Student: The target is the tail assembly chaperone from Anayavirus.

Target sequence: MKVSKVRAGMYKVSAGGREFVVENVPLSFDEPSRWVWRVVDAEVFHDGWIGDFRTKREAVAAIADIAPEVEPEVEVEAAAVPAGLMTERSAAKMIADRWFEVGRAYGATRDVLQHPGSDGAKVRKALALFMSTVDDRRARRNFARGVRAKLEEMRGWQAWADSIGA

Starting minibinder: MSKELEAEVKASDKLLKKFLKYFESGNYSPKKNKEIIKEIEKEIKAIEKLKEKSKDDEAEDRLLKLLLFAFKALLLIYRLLLKAQRR

Tutor: The structures and binding effects we discuss, however plausible, are computed rather than measured.

Student: Does E6Y together with L74M make the binder bind better?

Tutor: No, it is predicted to bind worse, so the starting sequence remains our working design. The binder's Glu6, on helix 1, lies against target Leu85 and Met86 and hydrogen-bonds to the Met86 backbone. Its Leu74, on helix 3, only grazes target Ala105. The mutant has no reliable modelled pose, so neither mutation can be singled out.

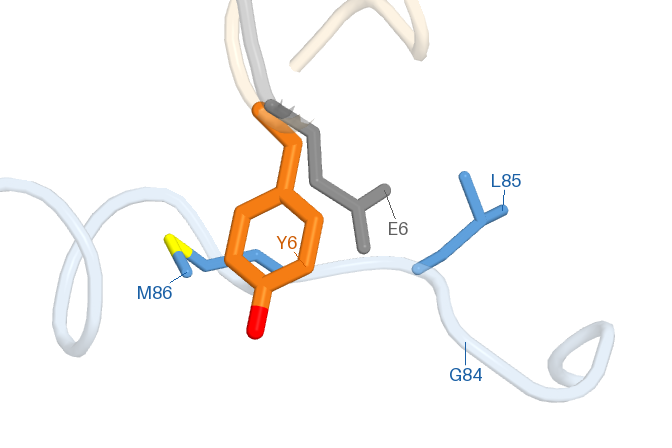
E6Y overlaid on the earlier pose near target Gly84, Leu85 and Met86, with the old side chain gray, the new one orange and target residues blue. Each close-up shows one of several predicted models, with close polar atoms joined by dashes; the discussion ignores those that don't recur across predictions.

Student: Where does K83E stand relative to the working design?

Tutor: Level in predicted binding, and it is not kept. Lys83 on helix 3 forms a salt bridge with target Asp119, whereas glutamate puts like charges together. A new bridge between binder Lys65 and target Asp135 may compensate, or the original may contribute little.

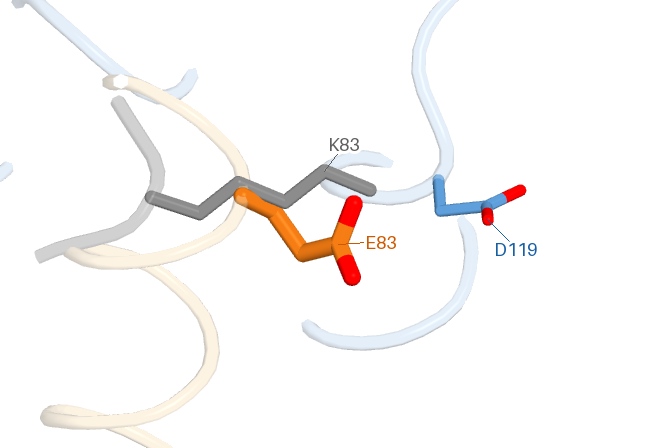
K83E beside target Asp119, with the old binder overlaid on the new pose.

Student: Does E6Q damage binding?

Tutor: No, computed binding holds steady, and Glu6 stays. Glutamine loses the contact with target Leu85 but preserves the packing and backbone hydrogen bond at Met86. The negative charge seems dispensable in this design.

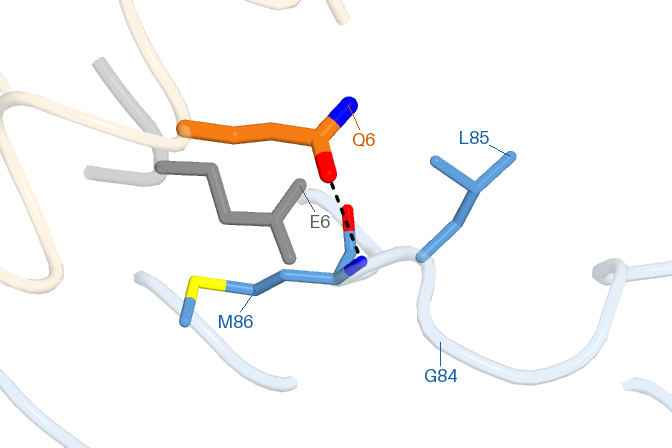
E6Q beside target Gly84, Leu85 and Met86.

Student: What does A70L do to the strength of the complex?

Tutor: It strengthens it greatly in the predictions, and this mutant becomes the working design. Ala70 on helix 3 touches only target Trp99, while leucine reaches Arg98 and Val102 as well. The larger nonpolar side chain probably fills space that alanine leaves empty. That apparently outweighs losses elsewhere, including the salt bridge from binder Glu24 to target Arg104.

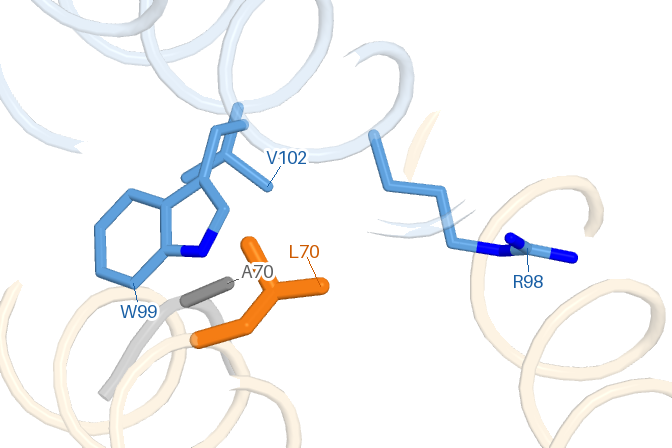
A70L among target Arg98, Trp99 and Val102.

Student: Does V9I improve or worsen binding?

Tutor: Neither; the prediction is neutral, so we keep Val9. Both side chains rest against target Met86 from helix 1, and isoleucine's extra carbon finds no new partner.

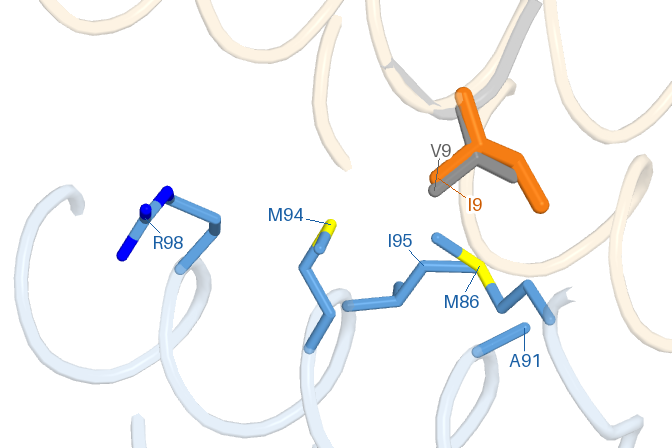
V9I near target Met86, Ala91, Met94, Ile95 and Arg98.

Student: Does the pair L16E and L67N give tighter binding?

Tutor: No, predicted binding is far worse, and both are discarded. Leu16 on helix 1 sits against target Arg98 and Val102, and Leu67 on helix 3 against target Ile95. The mutant cannot be placed with confidence. Polar groups probably suit this greasy surface poorly and may also disturb the binder's fold, but we cannot apportion the loss between them.

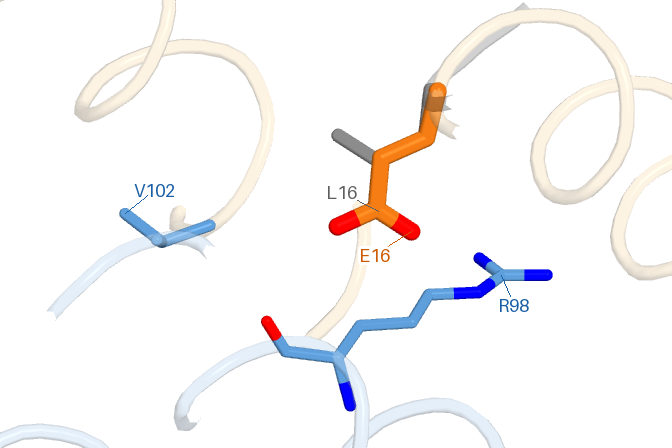
L16E near target Arg98 and Val102.

Student: How does F69Q compare with the working design?

Tutor: It is expected to bind about equally well, so it is not adopted here. Phe69 on helix 3 contacts target Trp99, Phe130 and Val134. Glutamine retains Trp99 and Val134, which suggests that an aromatic ring is optional at this position.

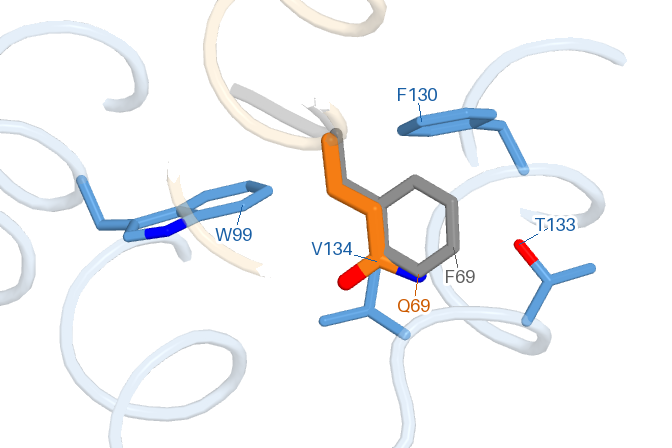
F69Q near target Trp99, Phe130, Thr133 and Val134.

Student: Does D13S harm binding?

Tutor: It does; computed binding suffers badly, and Asp13 stays. This helix 1 residue forms a salt bridge with target Arg98. Serine, shorter and uncharged, hardly reaches the arginine, so losing that charge pair is the likely cause.

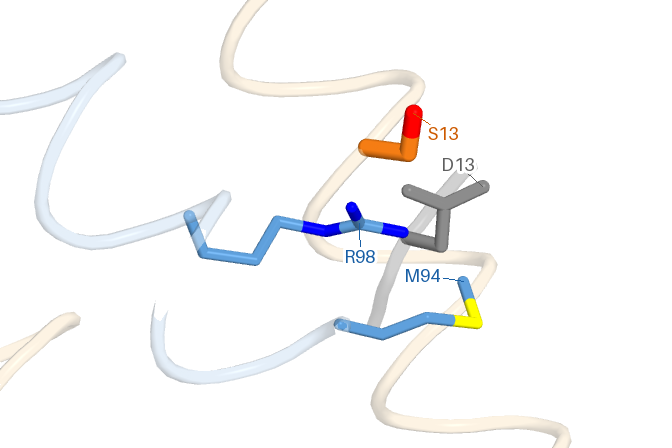
D13S near target Met94 and Arg98.

Student: How does A59I affect the strength of the complex?

Tutor: It does nothing notable in the predictions and is left out. Ala59 on helix 3 just brushes target Glu88. Isoleucine makes firmer contact, but a charged residue is probably an unrewarding partner for it, and binder Leu63 loses touch with target Ala91.

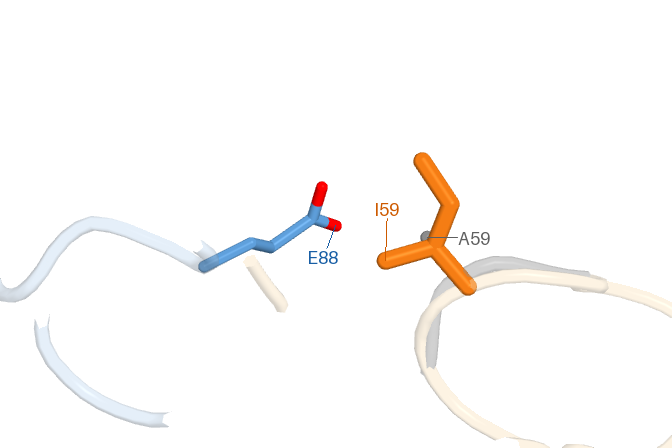
A59I beside target Glu88.

Student: Is binding better or worse with F69Q and L80G together?

Tutor: Better, as modelled, and this is the new working design. Gln69 touches target Trp99, Phe130 and Val134, just as phenylalanine does. Leu80 on helix 3 leans on target Val123, while glycine only skims Leu113 and Val123. Meanwhile, binder Leu66 gains contacts with target Ile95 and Trp99, so removing bulk may let the helix settle differently. Since F69Q alone is neutral, L80G appears to matter, though it may need its partner.

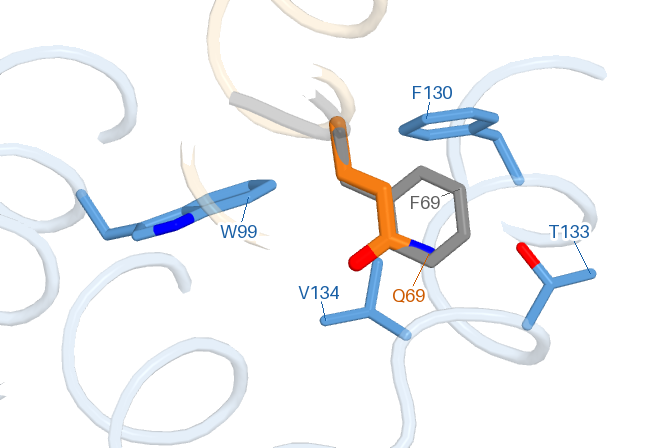
F69Q in the double mutant, near target Trp99, Phe130, Thr133 and Val134.

Student: Does L66A raise affinity?

Tutor: No, predicted affinity falls, so Leu66 is retained. From helix 3, it covers target Ile95, Trp99 and Asp136, whereas alanine scarcely reaches Ile95. Binder Gln69 also loses Trp99. The patch seems to need leucine's nonpolar bulk.

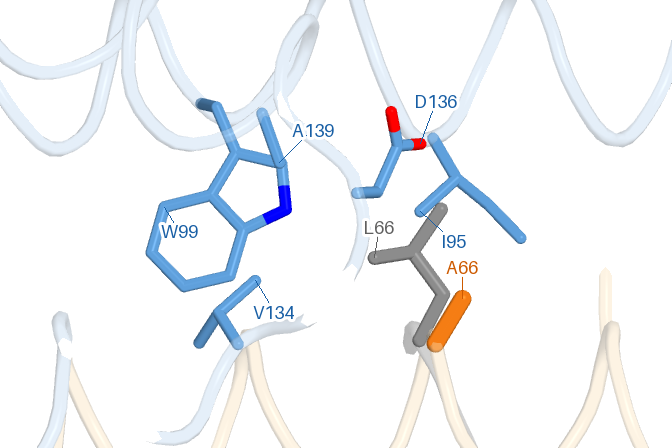
L66A near target Ile95, Trp99, Val134, Asp136 and Ala139.

Student: Where does E6Q stand against the current working design?

Tutor: Behind it in computed binding this time, and Glu6 stays. Both residues touch target Met86, and glutamine even adds a hydrogen bond to its backbone, so the local contacts don't explain the drop. Binder Leu66 loses target Ile95 and Trp99, which may be the cost. A mutation's effect can depend on the rest of the design.

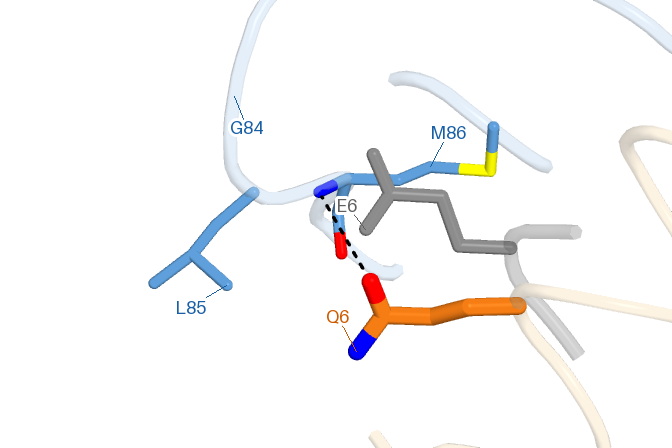
E6Q in the updated design, beside target Gly84, Leu85 and Met86.

Student: Is R87Y damaging to binding?

Tutor: Yes, binding is predicted to weaken, and we keep Arg87. This last residue of the binder forms a salt bridge with target Asp119, while tyrosine makes no lasting contact. Given the neutral result for K83E, the value of a charge pair with Asp119 seems to depend on position and pose.

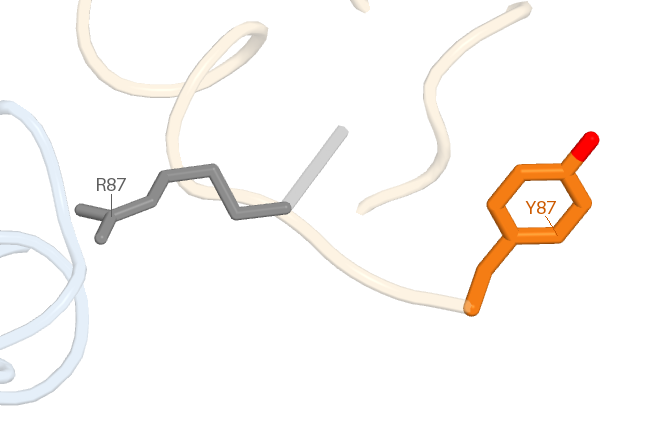
R87Y, with the old binder overlaid on the new pose and no target residue close enough to be drawn.

Student: What do V9I and N33V together do to the complex?

Tutor: They leave its modelled strength about the same, and neither is kept. Val9 now contacts target Met94, and its backbone hydrogen-bonds to target Arg98. Isoleucine keeps Met94 and adds Met86 but loses that bond, perhaps an even trade. Position 33, on helix 2, has no steady contact with the target as either residue.

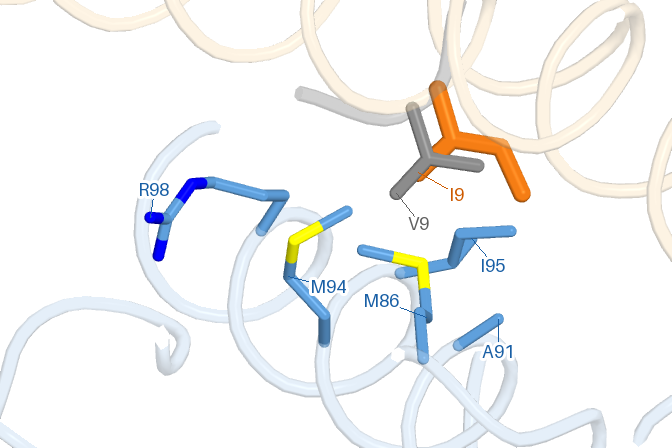
V9I near target Met86, Ala91, Met94, Ile95 and Arg98.

Student: Does L70Q help or hurt binding?

Tutor: It hurts greatly in the predictions, so Leu70 remains. Glutamine still touches target Arg98 and Trp99 and adds a hydrogen bond to the Ile95 backbone, but it loses Val102. Binder Leu66 and Gln69 also lose contact with target Trp99. The hydrogen bond probably cannot repay the cost of putting a polar amide in a hydrophobic site.

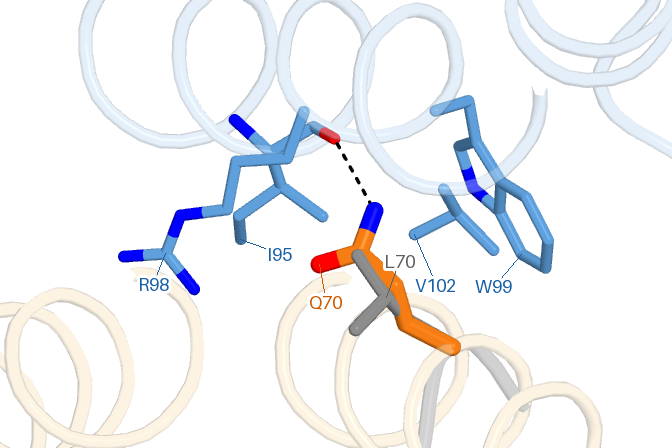
L70Q among target Ile95, Arg98, Trp99 and Val102, with the old binder overlaid on the new pose.

Student: Which design is best overall?

Tutor: The one carrying F69Q, A70L and L80G. It is predicted to bind far better than the start, with a confidently modelled interface.

Final design: MSKELEAEVKASDKLLKKFLKYFESGNYSPKKNKEIIKEIEKEIKAIEKLKEKSKDDEAEDRLLKLLLQLFKALLLIYRGLLKAQRR

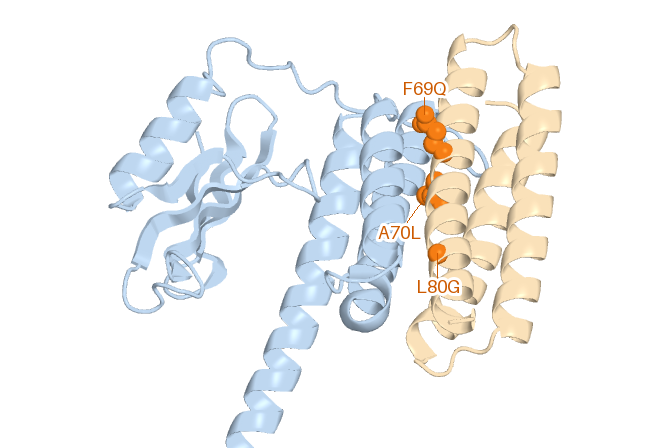
The final complex, with the target pale blue, the binder pale orange and the side chains that differ from the start as orange spheres.

Student: What does this target want from a binder?

Tutor: The predictions favor nonpolar bulk against the target's Ile95, Trp99 and Val102. Binder position 70 does best with leucine rather than alanine or glutamine, and position 66 prefers leucine to alanine. Leu16 and Leu67 are worth keeping, though the evidence covers them only as a pair. The predictions also favor aspartate at binder position 13, facing target Arg98, and arginine at 87, facing target Asp119.

Binder position 69 accepts glutamine, and glycine at 80 is favored alongside it. Glutamate is the safest choice at 6, while extra bulk at 9 or 59 brings no predicted gain. Avoid shrinking the central leucines or making them polar, and avoid breaking the salt bridges made by the binder's Asp13 and Arg87.